Design review of an antibody Fv against a DUF5329 domain-containing protein

The starting design is an antibody Fv modelled against a DUF5329 domain-containing protein from Pseudomonadota.

Starting design: VH: EVQLVQSGAEVKKPGASVKVSCKASGYTFTDYGIHWVRQAPGQGLEWIGYIYPARGKTTYRRKFQGRVTMTADTSTSTVYMELSSLRSEDTAVYYCARLDIDDGIDADKDYWGQGTLVTVSS VL: DVQVTQSPSSLSASVGDRVTITCRSSQSLYYYYIGDALSWYLHKPGKAPQLLIYEATSRASGVPDRFSGSGSGTDFTLTISSLQPEDFATYYCQQYQSTPFTFGQGTKVEIK

Target: MKKTLIATLAVALWSSGTAFATAPDATRTEVTRLLDAVEKSQCQFNRNGSWHDAKAARAHLQKKYDYLDKKKMLTNTESFIERGATGSSMSGDPYQMRCPGTAVVNSADWLKAELARVRK

Predicted complex (target, then binder):
Amino acid sequence: MKKTLIATLAVALWSSGTAFATAPDATRTEVTRLLDAVEKSQCQFNRNGSWHDAKAARAHLQKKYDYLDKKKMLTNTESFIERGATGSSMSGDPYQMRCPGTAVVNSADWLKAELARVRK
Amino acid sequence: EVQLVQSGAEVKKPGASVKVSCKASGYTFTDYGIHWVRQAPGQGLEWIGYIYPARGKTTYRRKFQGRVTMTADTSTSTVYMELSSLRSEDTAVYYCARLDIDDGIDADKDYWGQGTLVTVSS
Amino acid sequence: DVQVTQSPSSLSASVGDRVTITCRSSQSLYYYYIGDALSWYLHKPGKAPQLLIYEATSRASGVPDRFSGSGSGTDFTLTISSLQPEDFATYYCQQYQSTPFTFGQGTKVEIK
């Protein structure tokens, strides 16, 4: 009689091994276009109380992308914005953008709007 | 090369204050926070607080609130930790550190000052 | 405050032994932006602490392969697969999910 239940500890460990792959090509392309848009903007980027110019902001976001990609934490462009461009992991303060003539906005919102433009 | 160099040892009486400096070099000072950690004799490591130098944003462990002040001088790339109303239990080695636990960038490295012994005795 | 409790407080071991040290948190250390916010440090008298493991499982730069971290959520382990003479030290876990960024009480690893 086949009543032996097999412990599935190996299956649980196996199924906890989610995608350990580099970011999809489409994601890399879209992030590059977002970072190019940041660099070409006249906006400043606030991180932990310091305002940085567009070039410095691009450099920071590039480092964050490279970090998240190495950790295999990116599945799409939205995941980059959410994990890497939303806020400080330690302070919880949102990253912000200040553009000439406009109100300060959260960087995640700015990047989401730009992503919609890039996808058109 | 990132370096954190602290001021020398201090001997203080109970009730006095001490101000320990930590001079940073080898990186953009305003891009990273500096943490302060101490170890009293025979005790473990104790986190005191941190400062983000750009605008002097600080967070202190509650037991030090009201006695500790952290400041930064961006012109000299130096942070300071001042501890007031000193007691004998404040005798410890005090470390400044750039702990890259924020933002995930460069999280694979830490940088520590050499430590500053503060002795509080009558 | 988030508490992290290490076990054991001390241990005696010989060169070549496998050593395990546990760290238990009073709440989950998962932080969406960086994963499990737990580090392991090595500390020797007269020297600054040294990072061994960050984000629970990632080995710091230059740290030998014999050091590994495991666990998630509330339960974490540092393993030294084959203890070396330079590994006799005190080990600390630190949580950085929320302030204050508390350390465990330490685990002293001594020569048997």

Binder residues carry H: or L: for the heavy or light chain, target residues have no prefix, and numbering is sequential along each chain. The target's loop residue M90 sits among H:H35, H:Y50, H:Y52, H:I101, H:D102 and L:F101. CDR-H3 also reaches the helical K64, CDR-L1 lies against E82, R83 and S89, and CDR-L2 meets Y67 and K71.

All structures and outcomes come from computed predictions, not measurements. Each mutant is compared with the reference, meaning the best design so far.

1. L:S58T adds a methyl group to a CDR-L2 serine that hydrogen-bonds to K71. Per the model, it probably does not alter affinity, and serine stays. Threonine keeps the bond, suggesting that either hydroxyl serves.

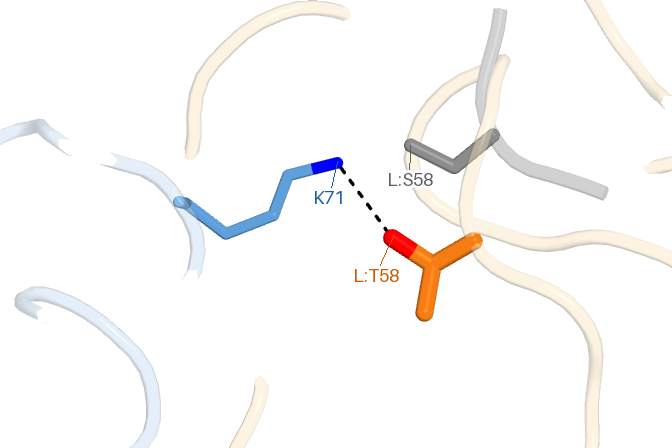
L:S58T beside K71, with the old side chain gray, the new one orange and target residues blue. In every panel, a dashed line is a polar contact in that particular model; the discussion ignores those that don't recur across predictions.

2. H:G33A replaces a CDR-H1 glycine with no stable target contact. The prediction is a large improvement, and this becomes the reference. Alanine only grazes M90, while H:Y52 gains a hydrogen bond to N48 and salt bridges to R47 and D93 disappear. The methyl may fill a small gap or steady the loop.

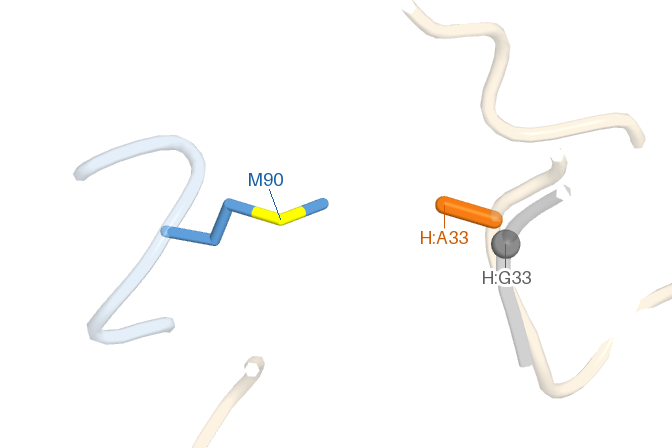
H:G33A beside M90.

3. H:D103F replaces a CDR-H3 aspartate that hydrogen-bonds to K64, S89 and Y95. Compared with the reference, the mutant shows a large loss of predicted affinity and is dropped. Phenylalanine keeps the backbone bond to K64 and rests against Y67, L68 and S89, which apparently cannot make up for the lost polar contacts.

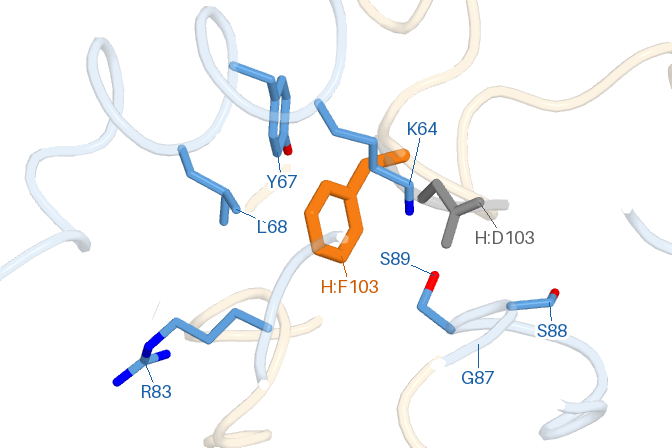
H:D103F with K64, Y67, L68 and S89.

4. L:Y33N puts a small amide in place of a CDR-L1 ring lying against E82 and R83. It probably makes no difference to modelled binding and is not kept. Asparagine still touches R83 and adds hydrogen bonds with K64 and G87, perhaps offsetting the loop's lost contacts with E82.

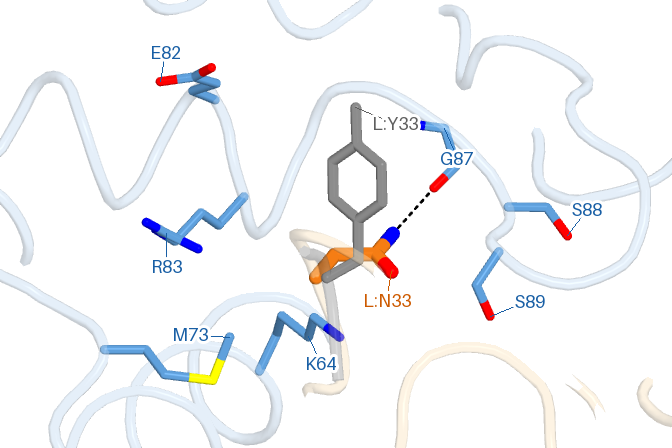
L:Y33N with K64, E82, R83 and G87.

5. H:D31S and H:D103Q remove two aspartates, the first brushing R47, S50 and H52 from CDR-H1, the second bonding to K64, S89 and Y95. Benchmarked against the reference, the pair ranks far lower for predicted binding and is dropped. The model cannot place this binder reliably, so there are no contacts to interpret, and neither mutation can be singled out.

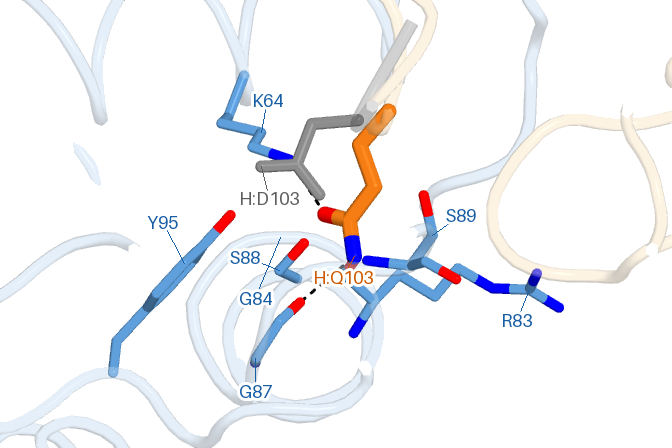
H:D103Q with K64, S89 and Y95.

6. L:Y33D puts an acid in place of the tyrosine against E82 and R83. This binder is predicted to bind more strongly and becomes the reference. Aspartate keeps the R83 contact and forms a salt bridge with K64. Since the similarly sized asparagine brought no gain, charge is the likely cause.

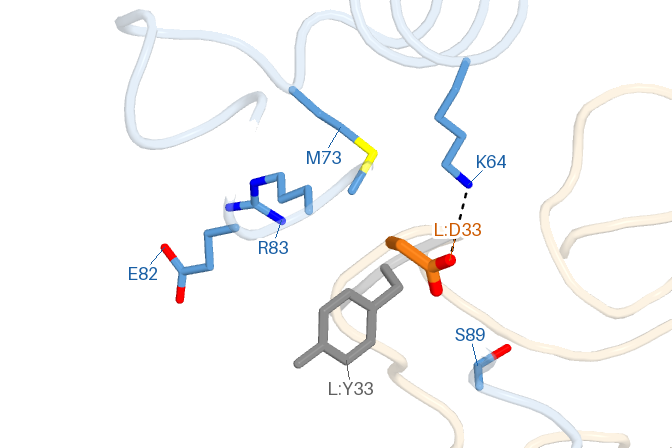
L:Y33D with K64, E82 and R83.

7. L:D33E lengthens the acid that pairs with K64 and touches R83. Per the model, it probably lowers affinity, so aspartate stays. Glutamate still meets R83 but loses the salt bridge, suggesting that the extra methylene misplaces the charge.

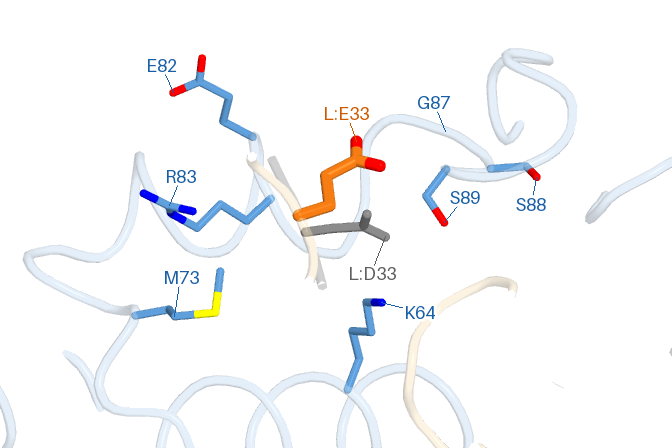
L:D33E with K64 and R83.

8. H:A33I enlarges the alanine that grazes M90. A large impairment is predicted, and alanine stays. Isoleucine presses against M90, but H:Y52 loses both its M90 contact and its bond to N48. The branched side chain probably crowds that tyrosine.

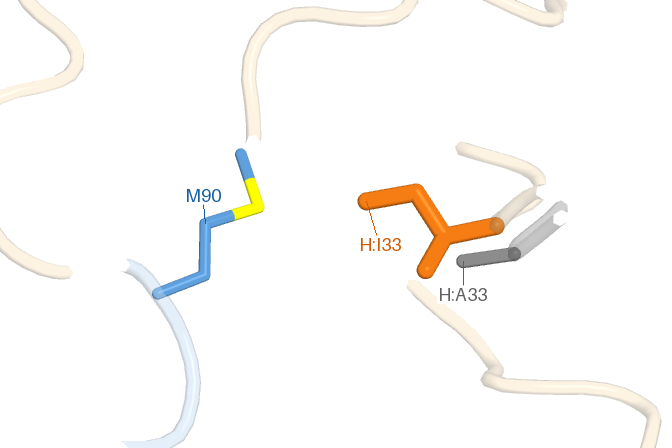
H:A33I beside M90.

9. H:Y52N and L:Y31N replace two tyrosines, one touching N48, M90 and S91 from CDR-H2, the other touching S89 from CDR-L1. Relative to the reference, the mutant shows a large loss of computed affinity and is dropped. No dependable binding arrangement emerges, and the loss of either ring, or both, could be responsible.

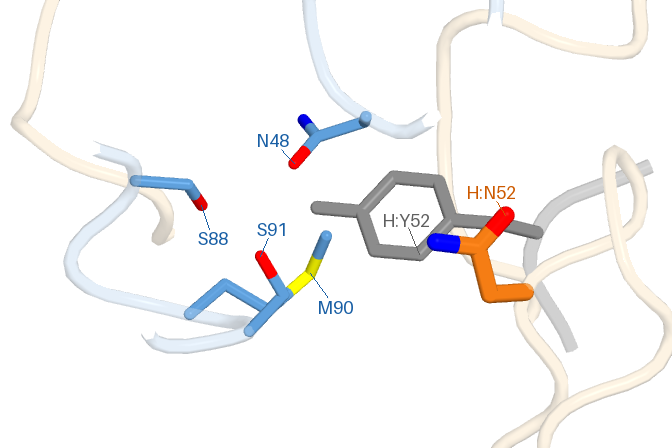
H:Y52N with N48, M90 and S91.

10. L:Y32L replaces a CDR-L1 tyrosine that lies against R83 and hydrogen-bonds to it and to the G87 backbone. It probably impairs modelled binding severely and is not kept. Leucine holds the R83 contacts and touches E82, but the G87 bond and the salt bridge from L:D33 to K64 are lost. The cost may come from a shifted loop more than from the missing ring itself.

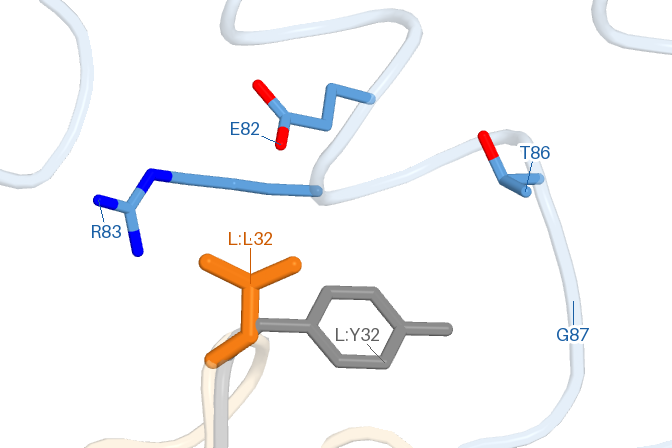
L:Y32L with E82, R83 and G87.

11. H:Y50V shrinks a CDR-H2 tyrosine that flanks M90 and hydrogen-bonds to its backbone. Against the reference, it ranks lower for predicted binding, and tyrosine stays. Valine makes no lasting target contact, presumably because it is too short.

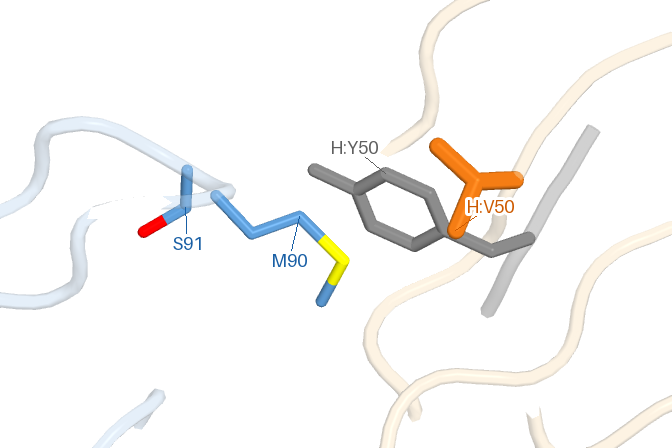
H:Y50V with M90 and S91.

12. H:T30S alters a CDR-H1 residue whose backbone bonds to S50, while L:E55L replaces a CDR-L2 glutamate that hydrogen-bonds to Y67 and forms a salt bridge with K71. This binder is expected to bind far more weakly and is dropped. Serine preserves the S50 bond, whereas leucine touches Y67 without either polar interaction. That points to L:E55L, though no mutant isolates it.

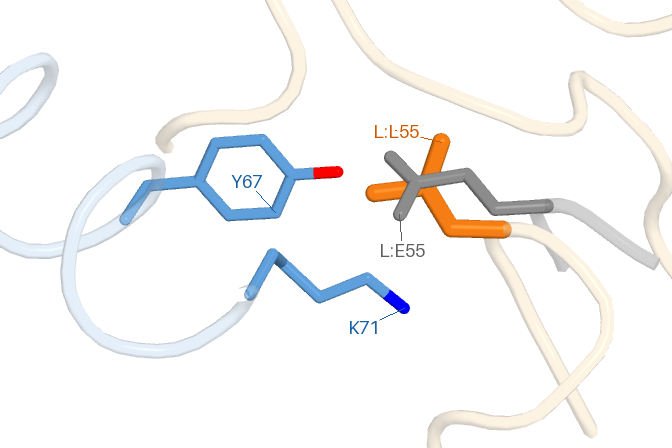
L:E55L with Y67 and K71.

13. H:A33W puts the largest side chain where alanine lightly touches M90. Per the model, it probably lowers affinity sharply, and alanine stays. Tryptophan contacts M90 and S91, but H:Y52 loses the same contacts as with isoleucine, again suggesting crowding.

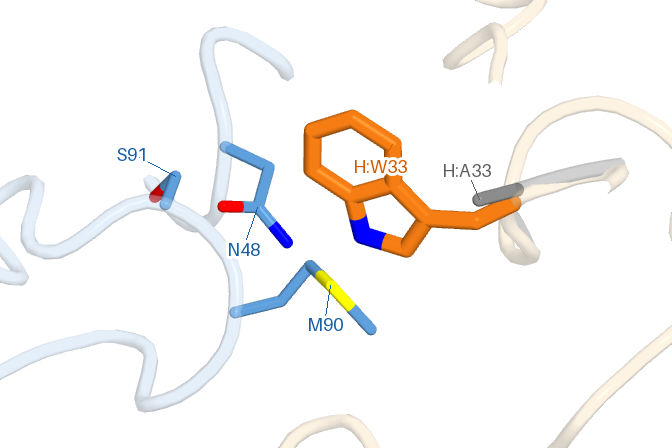
H:A33W with N48, M90 and S91, the old binder overlaid on the new pose.

14. H:Y50R swaps the tyrosine that flanks and bonds to M90 for a flexible, positive side chain. The forecast is a large impairment, so the reference stands. Arginine keeps the bond to the M90 backbone, but this position, H:H35 and H:Y52 all stop enclosing the methionine. The hydrogen bond alone appears insufficient.

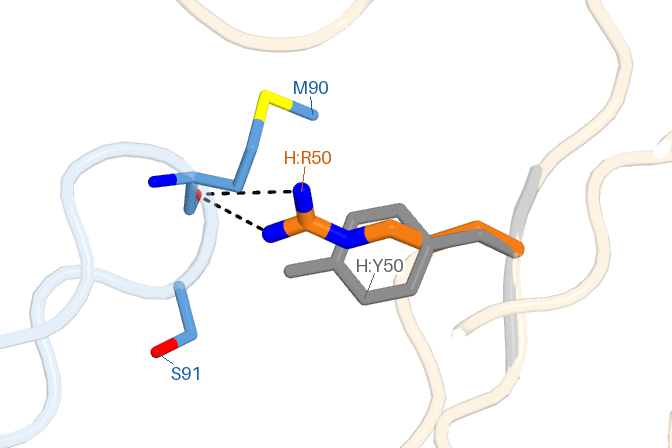
H:Y50R with M90 and S91, the old binder overlaid on the new pose.

15. L:Y31K and L:Y32S replace adjacent tyrosines, the first against S89, the second contacting R83 and G87. The mutant shows a gain in predicted affinity over the reference and takes its place. Lysine touches and hydrogen-bonds to S89, serine keeps the backbone bond to R83, and L:D33 gains hydrogen bonds to K64 and S89. The more polar loop may seat better, but neither mutation can take the credit alone.

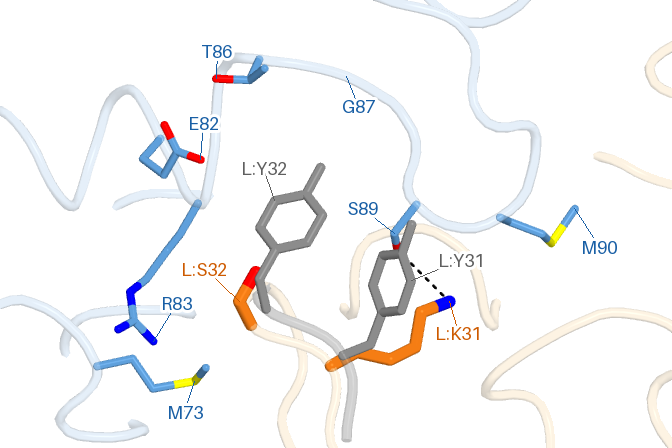
L:Y31K and L:Y32S with R83, G87 and S89.

16. H:R55H changes a CDR-H2 residue resting on G49, and L:Y30W a CDR-L1 residue skimming M73 and R83. Together they probably make no difference to modelled binding and are not kept. Histidine touches N48 and G49 and bonds to the N48 backbone, while tryptophan meets M73. Lost contacts from H:K57 to D93 and L:S32 to R83 may cancel these gains.

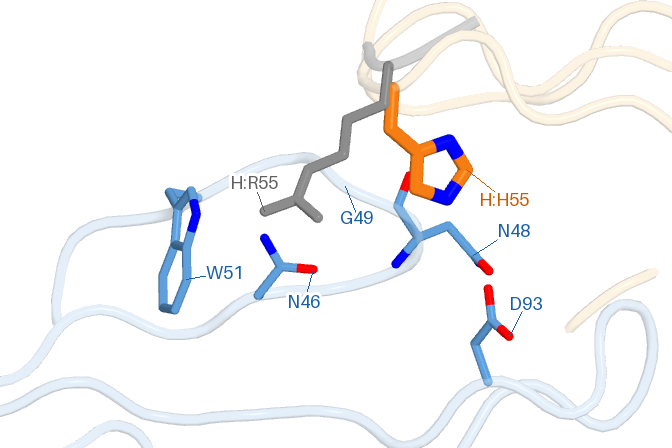
H:R55H with N48, G49 and D93.

17. L:S32V and L:G35L add hydrophobic bulk to CDR-L1, where the serine's backbone bonds to R83 and the glycine just reaches M73. Benchmarked against the reference, the pair ranks lower for predicted binding and is dropped. Valine settles against R83 and leucine against M73, but backbone bonds from L:D33 to K64 and L:I34 to K71 vanish, possibly because the loop is displaced.

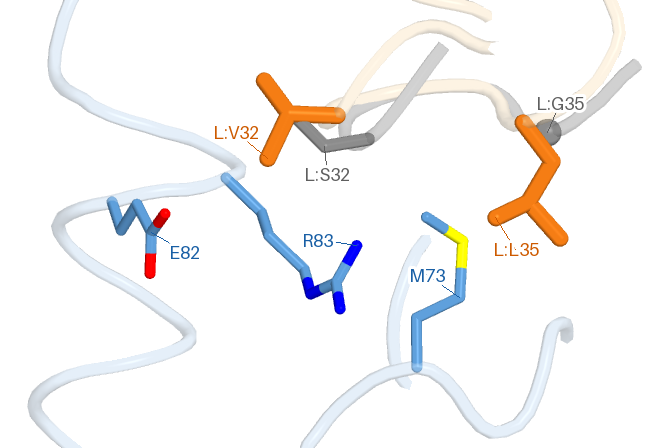
L:S32V and L:G35L with M73, E82 and R83.

The best design overall is mutant 15, carrying H:G33A, L:Y31K, L:Y32S and L:Y33D. Its predicted binding is far better than that of the starting design, and its interface is modelled with confidence.

Final design: VH: EVQLVQSGAEVKKPGASVKVSCKASGYTFTDYAIHWVRQAPGQGLEWIGYIYPARGKTTYRRKFQGRVTMTADTSTSTVYMELSSLRSEDTAVYYCARLDIDDGIDADKDYWGQGTLVTVSS VL: DVQVTQSPSSLSASVGDRVTITCRSSQSLYKSDIGDALSWYLHKPGKAPQLLIYEATSRASGVPDRFSGSGSGTDFTLTISSLQPEDFATYYCQQYQSTPFTFGQGTKVEIK

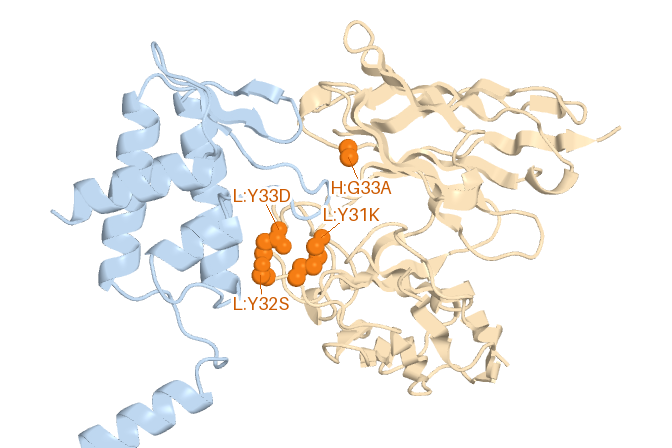
The final complex, with the target pale blue, the binder pale orange and side chains that differ from the start as orange spheres.

The predictions favor a close-fitting pocket around M90, lined by tyrosines H:Y50 and H:Y52 along with H:H35, H:I101 and L:F101, while H:D102 bonds to N48 and S88. At its edge, H:A33 does much better than glycine or the bulky residues tried.

Around the target's helical lysines, they favor acids: the short L:D33 and H:D103 near K64, and probably L:E55 at Y67 and K71. In CDR-L1 they favor the polar pair L:K31 and L:S32, facing S89 and R83. The small substitution at L:S58 is tolerated, as is the paired change at H:R55 and L:Y30.

They argue against crowding the M90 pocket, removing its tyrosines, lengthening L:D33, or trading polar contacts in CDR-H3 and CDR-L1 for hydrophobic bulk.